Scientist: The target is a SnoaL-like domain-containing protein from Nocardioides, possibly just one domain of it: MDDPVVAQLAAYNAHDVDGFVACYAVDAVVTSGDGRSLMTGHAEMRDAYSRLFAHHADVHADVIERLCERDWVVDHERVLTGGETTGYVVAYQVRDGVISRVVILGD

The starting binder is a nanobody: QVQLQESGGGLVQPGGSLRLSCAASGTDLSSLAMGWYRQAPGKERELVASINARGDTDYAESVEGRFTISRDNVKNTLYLQMNSLKPEDTAMYYCRDLLFKSWGQGTQVTVSS

This is the structural model for those sequences.
């Protein structure tokens, strides 16, 4: 539909699990930079993020820099969780209007 | 608010065994991909074992066959069973949430005669 990477960020910051998961392909894969599978599909995503939001009412992500090339978006994110801020470099692949793959870099 | 606390480190002779524990609070290990990292003096941290929410495990080649990662979802605790320990396994060991990037404070393992 619109930019699913922007939409998932808005849903994340609203703690809207259903809106967040809807931005992803039903079989979306989240991996580390070395290819290890961290999470696959809507059921695992819903479980992980619903628990994250339930545990931490302060969860909030800011995108510091965004790079785009073809069907990839790479975001430098800073995420507040439980009073602490963590930096992320995350690559999102967009196919057919949804996020199909996520690579979490900087491990 | 997320806390990962490692324990079970210590001094052990070559060929010995240790079991490390990582107790978690402020997060549920059952929904996460978790890992054990180690860092020897002067070296970068390296991932030695991981387990995802489905229970799939992966190991660094240097520890495969000797180390076993496991998780007890009732106790919300991650384990690393380390057998046939070598001096090269001497390091600070950390547990980590691979998805949301939380780190533990570490437990020292020293393998020395």
């Amino acid at each position: 539909m619109d930019d699913p990477v922007v939409a998932q960020l808005a849903a994340y910051n609203a703690h809207d699990v259903d809106g967040f998961v809807a931005c992803y392909a039903v079989d979306a894969v989240v991996t580390s930079g070395d290819g290890r599978s961290l999470m696959t599909g809507h059921a695992e995503m819903r479980d992980a993020y619903s628990r994250l939001f339930a545990h931490h009412a302060d969860v909030h992500a800011d995108v510091i820099e965004r790079l785009c090339e073809r069907d990839w978006v790479v975001d430098h994110e800073r995420v507040l969780t439980g009073g602490e801020t963590t930096g992320y470099v995350v690559a999102y692949q967009v196919r057919d209007g949804v996020i199909s793959r996520v690579v979490i870099l900087g491990d | 608010q997320v806390q990962l606390q490692e324990s079970g480190g210590g001094l052990v002779q070559p060929g010995g065994s240790l079991r490390l524990s990582c107790a978690a609070s402020g997060t549920d290990l059952s929904s996460l991909a978790m890992g054990w990292y180690r860092q020897a003096p002067g070296k970068e941290r390296e991932l030695v074992a991981s387990i995802n929410a489905r229970g799939d495990t992966d190991y660094a080649e240097s520890v495969e066959g000797r180390f076993t990662i496991s998780r007890d979802n009732v106790k919300n605790t991650l384990y690393l069973q380390m057998n046939s320990l070598k001096p090269e396994d001497t390091a600070m060991y950390y547990c980590r949430d691979l998805l949301f990037k939380s780190w533990g404070q570490g437990t020292q393992v020293t393998v020395s005669s």

Numbering runs sequentially along each chain, not by an antibody scheme. How does the binder sit?

Colleague: All structures and binding effects here are computed predictions, not experimental measurements. The binder's CDR1 lies along a target helix, with Asp28 forming a salt bridge to target Arg51. In CDR2, Arg54 and Asp58 pair with target Glu44 and Arg36. CDR3 sets Leu98, Leu99 and Phe100 against target Leu38, Met39, Tyr49 and Leu52, while its Arg96 pairs with target Asp107.

Scientist: What happens with the binder mutations S31V and F100K?

Colleague: The pair is predicted to be strongly deleterious, with no reliable pose. Binder Ser31 originally rests against target Asp47 and Ala48, and Phe100 against target Tyr49 and Leu52. A charged lysine probably suits the latter, greasy patch poorly, though the two effects can't be separated.

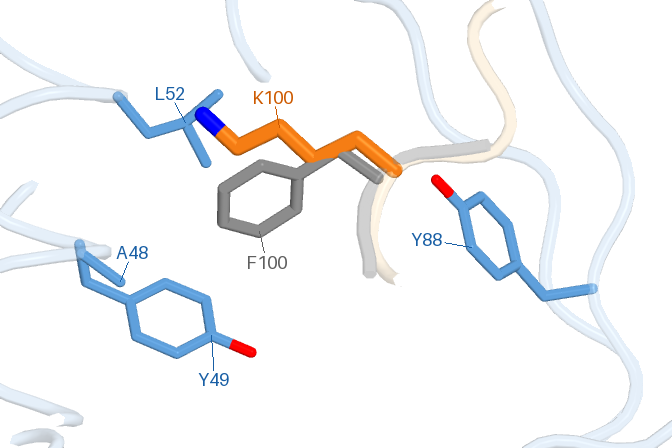
F100K laid onto the earlier pose, with the old side chain gray, the new one orange, and target Ala48, Tyr49, Leu52 and Tyr88 blue. In every panel, a dashed line is a polar contact in that particular model; the text follows the consensus of the predictions, so the two can differ.

Scientist: And D28P with F100H?

Colleague: Again the prediction is strongly deleterious, and no dependable pose emerges. Proline cannot keep binder Asp28's salt bridge to target Arg51, and histidine is more polar than the phenylalanine it replaces. Either could matter.

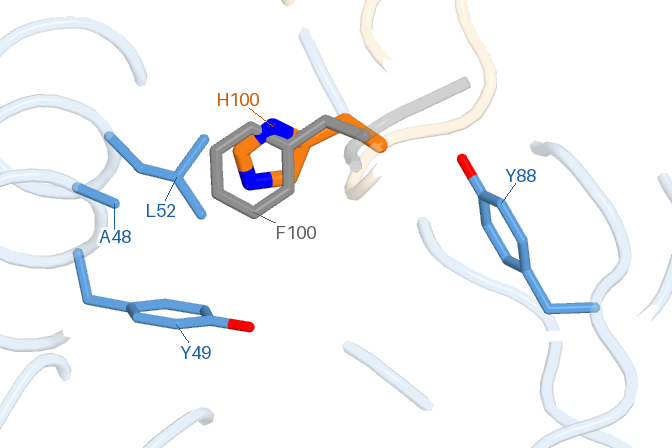
F100H with target Ala48, Tyr49, Leu52 and Tyr88.

Scientist: What about S31I, D58L and K101Q?

Colleague: Together they are predicted to be highly deleterious, leaving the pose uncertain. They remove the binder's charge opposite target Arg36, add bulk beside target Asp47, and neutralize the CDR3 lysine lying on target Thr86 and Tyr88. None can be singled out.

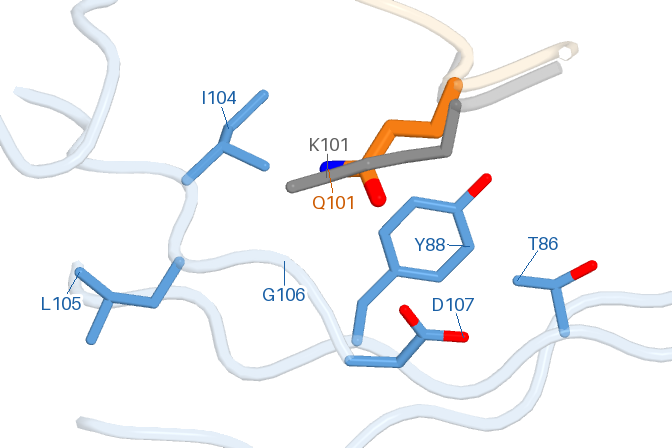
K101Q with target Thr86, Tyr88 and Ile104 through Asp107.

Scientist: How do G26F and K101R fare?

Colleague: They are predicted to be beneficial, and both enter the working design, the best so far. Binder Phe26 packs against target His55, and its backbone hydrogen bond moves there from His56. Binder Arg101 keeps the contact with target Tyr88, reaches Asp107 and hydrogen-bonds to the Leu105 backbone. Arginine's broad, donor-rich tip plausibly suits that spot, but the credit belongs to the pair.

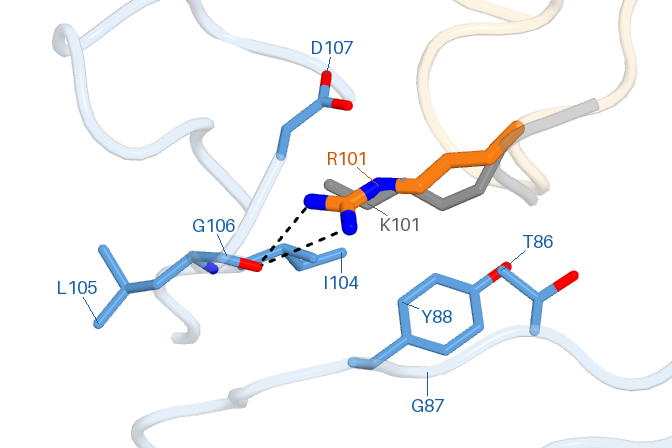
K101R with target Thr86 through Tyr88 and Ile104 through Asp107.

Scientist: From there, F100Y and R101S?

Colleague: This trial is predicted to be severely deleterious, with no trustworthy pose. Tyrosine adds a hydroxyl where the binder's ring meets target Ala48, Tyr49 and Leu52, and serine is probably too short to replace arginine's contacts.

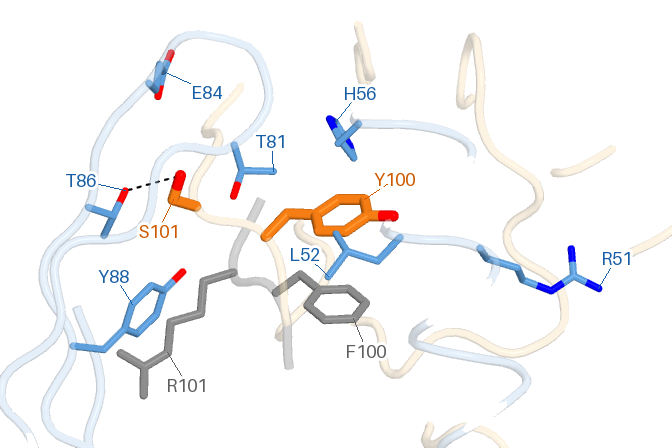
F100Y and R101S with target Arg51, Leu52, His56, Thr81, Glu84, Thr86 and Tyr88.

Scientist: And A33M with F100W?

Colleague: A large deleterious effect is predicted, and the binder finds no convincing placement. Both mutations enlarge side chains already touching the target, Ala33 in CDR1 against target Leu38 and Phe100 against the helix, so crowding is plausible.

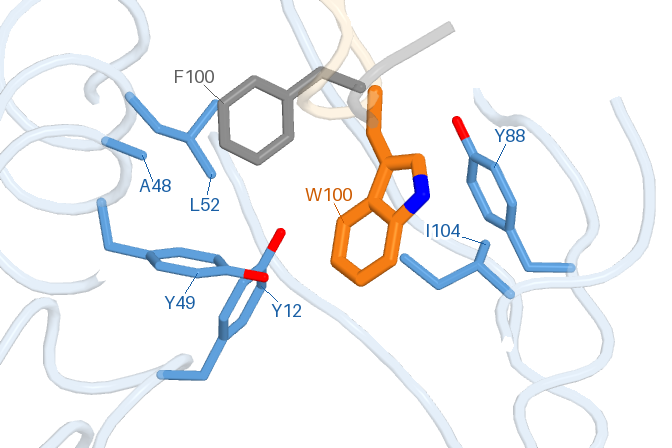
F100W with target Tyr12, Ala48, Tyr49, Leu52, Tyr88 and Ile104.

Scientist: What do S31V, S50F and L99I do?

Colleague: The combination is predicted to be beneficial, so the working design takes all three. Binder Val31 gives up a hydrogen bond to target Asp47 but packs against Asp47, Ala48 and Arg51. In CDR2, Phe50 trades serine's hydrogen bond to target Arg36 for packing on Arg36 and Leu38. Binder Ile99 holds target Met39 but loses Tyr49. Broader nonpolar contact may explain the gain. Valine's acceptability here also points to F100K as the first trial's likelier problem.

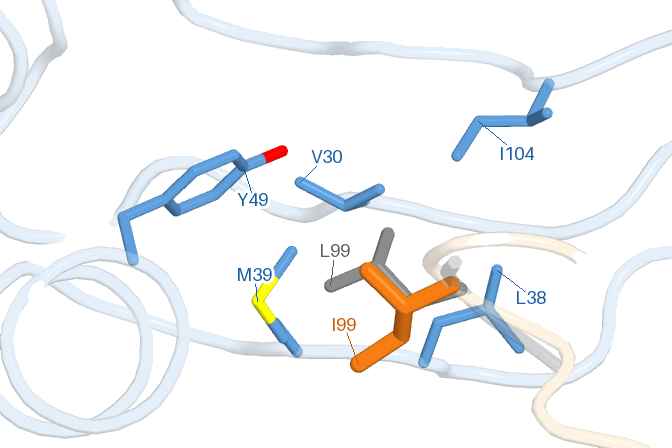
L99I with target Val30, Leu38, Met39, Tyr49 and Ile104.

Scientist: What about F100M alone?

Colleague: It is predicted to be strongly deleterious. Methionine keeps target Leu52 but loses Ala48, Tyr49 and the backbone hydrogen bond to Tyr88. Neighboring binder Arg101 also loses target Thr86 and its hydrogen bonds to the Gly87 and Leu105 backbones. Hydrophobicity alone seems insufficient, and the rigid ring may position the whole loop.

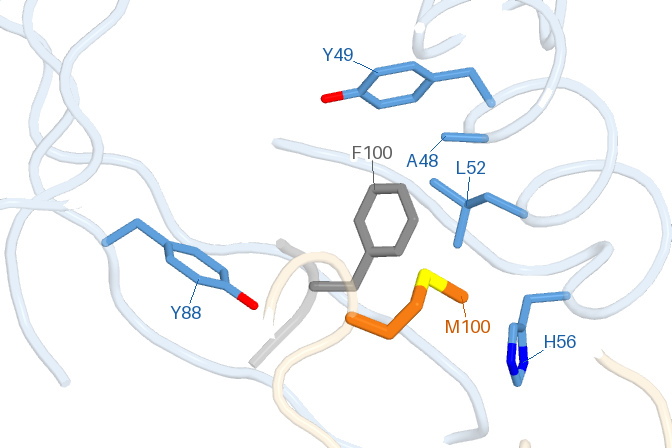
F100M with target Ala48, Tyr49, Leu52, His56 and Tyr88.

Scientist: And A33F?

Colleague: That mutation is predicted to be highly deleterious, with no credible pose. Binder Ala33 already touches target Leu38, so there is probably no room for a ring.

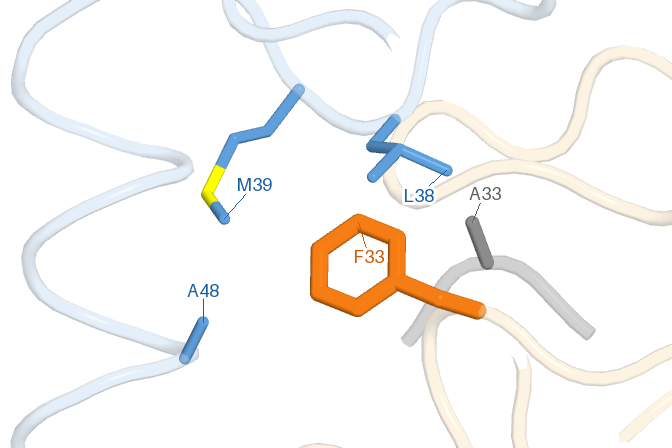
A33F with target Leu38, Met39 and Ala48.

Scientist: How does D28Q compare?

Colleague: The predicted effect is neutral, and the working design keeps aspartate. Glutamine loses the salt bridge but still lies against target Arg51, while binder Arg101 gains contact with target Asp107. This charge pair appears dispensable.

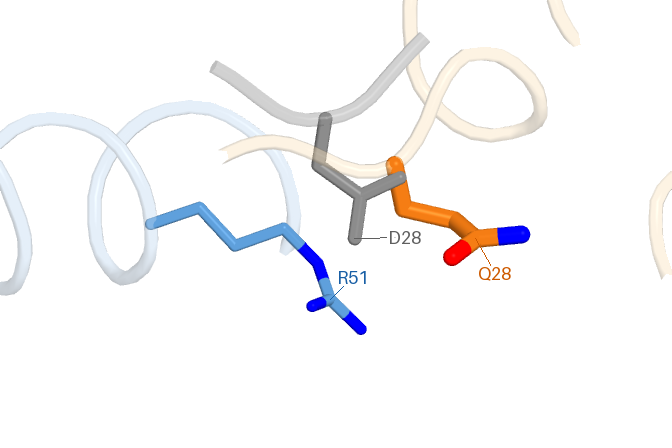
D28Q with target Arg51.

Scientist: And T27S?

Colleague: It is predicted to be neutral and isn't adopted. Threonine in CDR1 only grazes target His55, and serine only grazes Arg51. Some contacts shift elsewhere, but this position seems to contribute little.

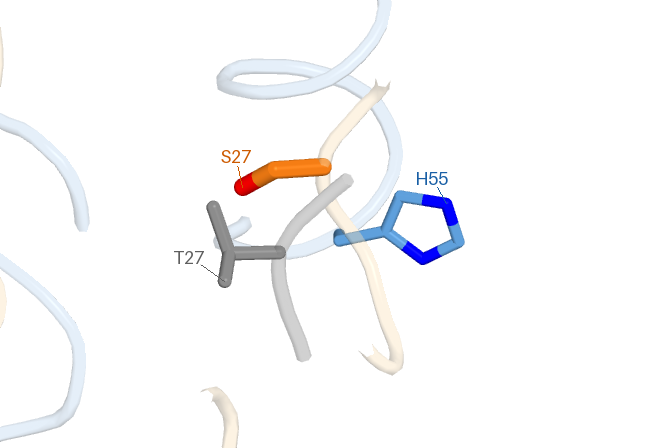
T27S with target His55.

Scientist: What comes of D28H with L98Y?

Colleague: They are predicted to be severely deleterious. Binder His28 loses the salt bridge and scarcely reaches target Arg51, while Tyr98 still meets target Leu38. Binder Phe100 loses target Ala48, Tyr49 and its backbone bond to Tyr88. Since D28Q tolerates losing the charge, tyrosine disturbing CDR3 is a plausible but unproven cause.

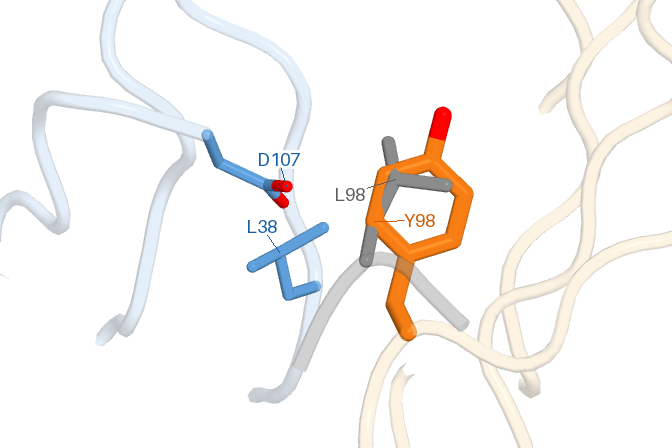
L98Y with target Leu38 and Asp107.

Scientist: What about T27V, S30R and F100Y?

Colleague: The prediction for this set is strongly deleterious. Binder Val27 stays peripheral, while Arg30 brings a positive charge close to target Arg51. Binder Tyr100 hydrogen-bonds to the target's Ala48 and Leu52 backbones but loses Tyr49 and Tyr88, and binder Arg101 loses its bonds to the target backbone. Repulsion and a displaced loop could both contribute.

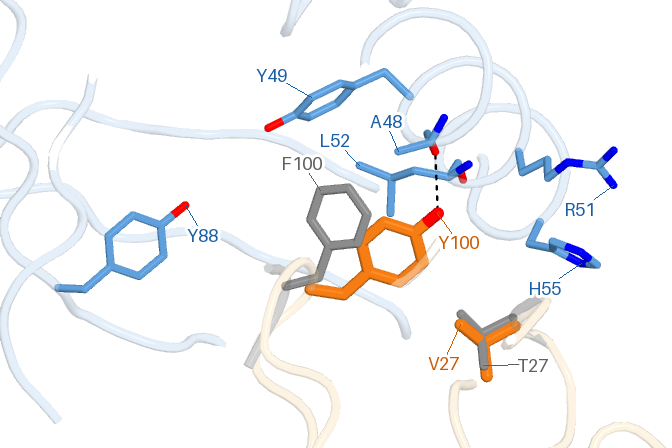
F100Y and T27V with target Ala48, Tyr49, Arg51, Leu52, His55 and Tyr88.

Scientist: And D58N with F100D?

Colleague: These are predicted to be deleterious, though less severely. The pose shifts, and binder Asp100 leaves the hydrophobic patch for a salt bridge with target Arg51 and hydrogen bonds to His55 and His56. Binder Asn58 touches target Arg36 without a salt bridge, and binder Arg101 again loses its bonds to the target backbone. The new polar contacts may partly compensate.

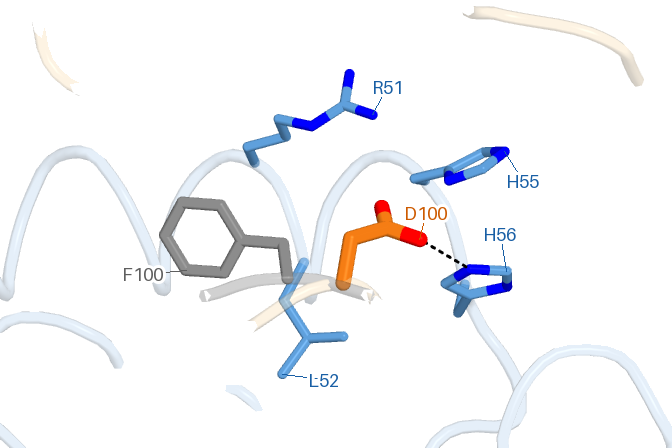
F100D, with the old binder laid onto the new pose, beside target Arg51, Leu52, His55 and His56.

Scientist: What does L98F do alone?

Colleague: It is predicted to be strongly deleterious. The ring packs on target Leu38, as leucine does. Binder Arg101 gains a salt bridge to target Asp107 but loses Thr86 and the Gly87 backbone. Extra bulk may nudge CDR3, though these changes hardly explain so large a penalty.

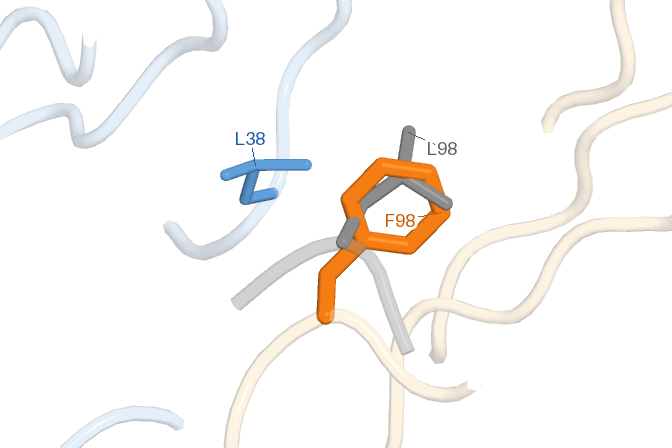
L98F with target Leu38.

Scientist: And F100A?

Colleague: A large deleterious effect is predicted. Alanine gives up the ring's packing and the backbone bond to target Tyr88, merely brushing target Leu52, His56 and Thr81. Binder Ile99 picks up target Leu38, Ala48 and Tyr49, apparently an inadequate substitute, and binder Arg101 loses the same contacts as with methionine.

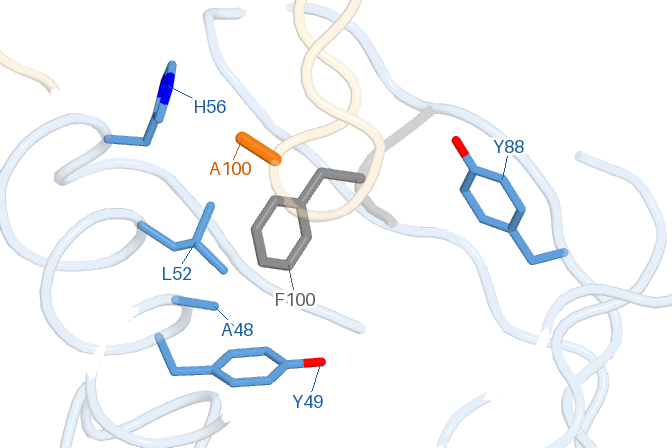
F100A with target Ala48, Tyr49, Leu52, His56 and Tyr88.

Scientist: How about R96H?

Colleague: This mutation is predicted to be beneficial and joins the working design. In CDR3, histidine replaces arginine's salt bridge to target Asp107 with a hydrogen bond and packing. Binder Arg101 now packs against that aspartate and takes over the salt bridge. The shorter, mostly neutral histidine may let both residues engage it without competing.

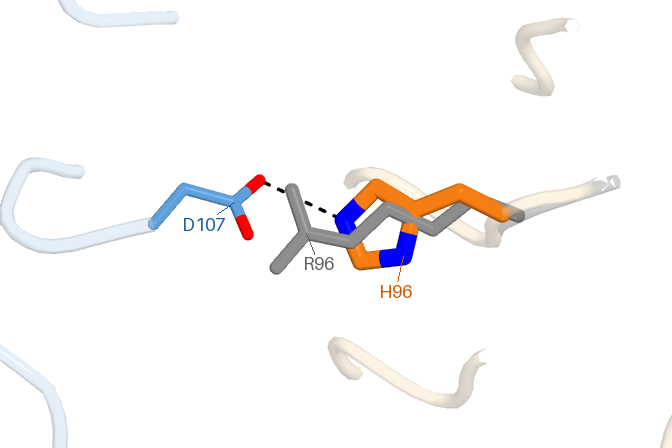
R96H with target Asp107.

Scientist: Which design is best overall?

Colleague: The one carrying G26F, S31V, S50F, R96H, L99I and K101R. Its interface is confidently modelled, and it is predicted to be a large improvement on the start.

Its sequence is: QVQLQESGGGLVQPGGSLRLSCAASFTDLSVLAMGWYRQAPGKERELVAFINARGDTDYAESVEGRFTISRDNVKNTLYLQMNSLKPEDTAMYYCHDLIFRSWGQGTQVTVSS

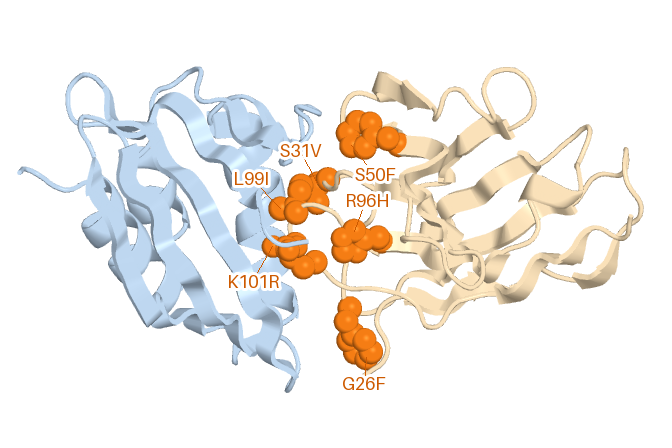
The final complex, with the target pale blue, the binder pale orange, and side chains that differ from the start as orange spheres.

Scientist: So what does this target want from a binder?

Colleague: Above all, the predictions favor binder Phe100 against target Ala48, Tyr49 and Leu52, with its backbone bonded to Tyr88. Every variant replacing it fares worse, though only methionine and alanine are tried alone. Beside it, they favor binder Arg101 reaching the target's backbone and Asp107, with His96 sharing that aspartate.

Around target Leu38 and Met39, they favor a small binder Ala33 and aliphatic Leu98 and Ile99. Binder Phe26, Val31 and Phe50 belong to favorable combinations, without individual proof, while positions 27 and 28 tolerate conservative changes. The predictions argue against aromatic bulk at binder positions 33 and 98, probably against positive charge beside target Arg51, and against trading Phe100's fit for new polar contacts.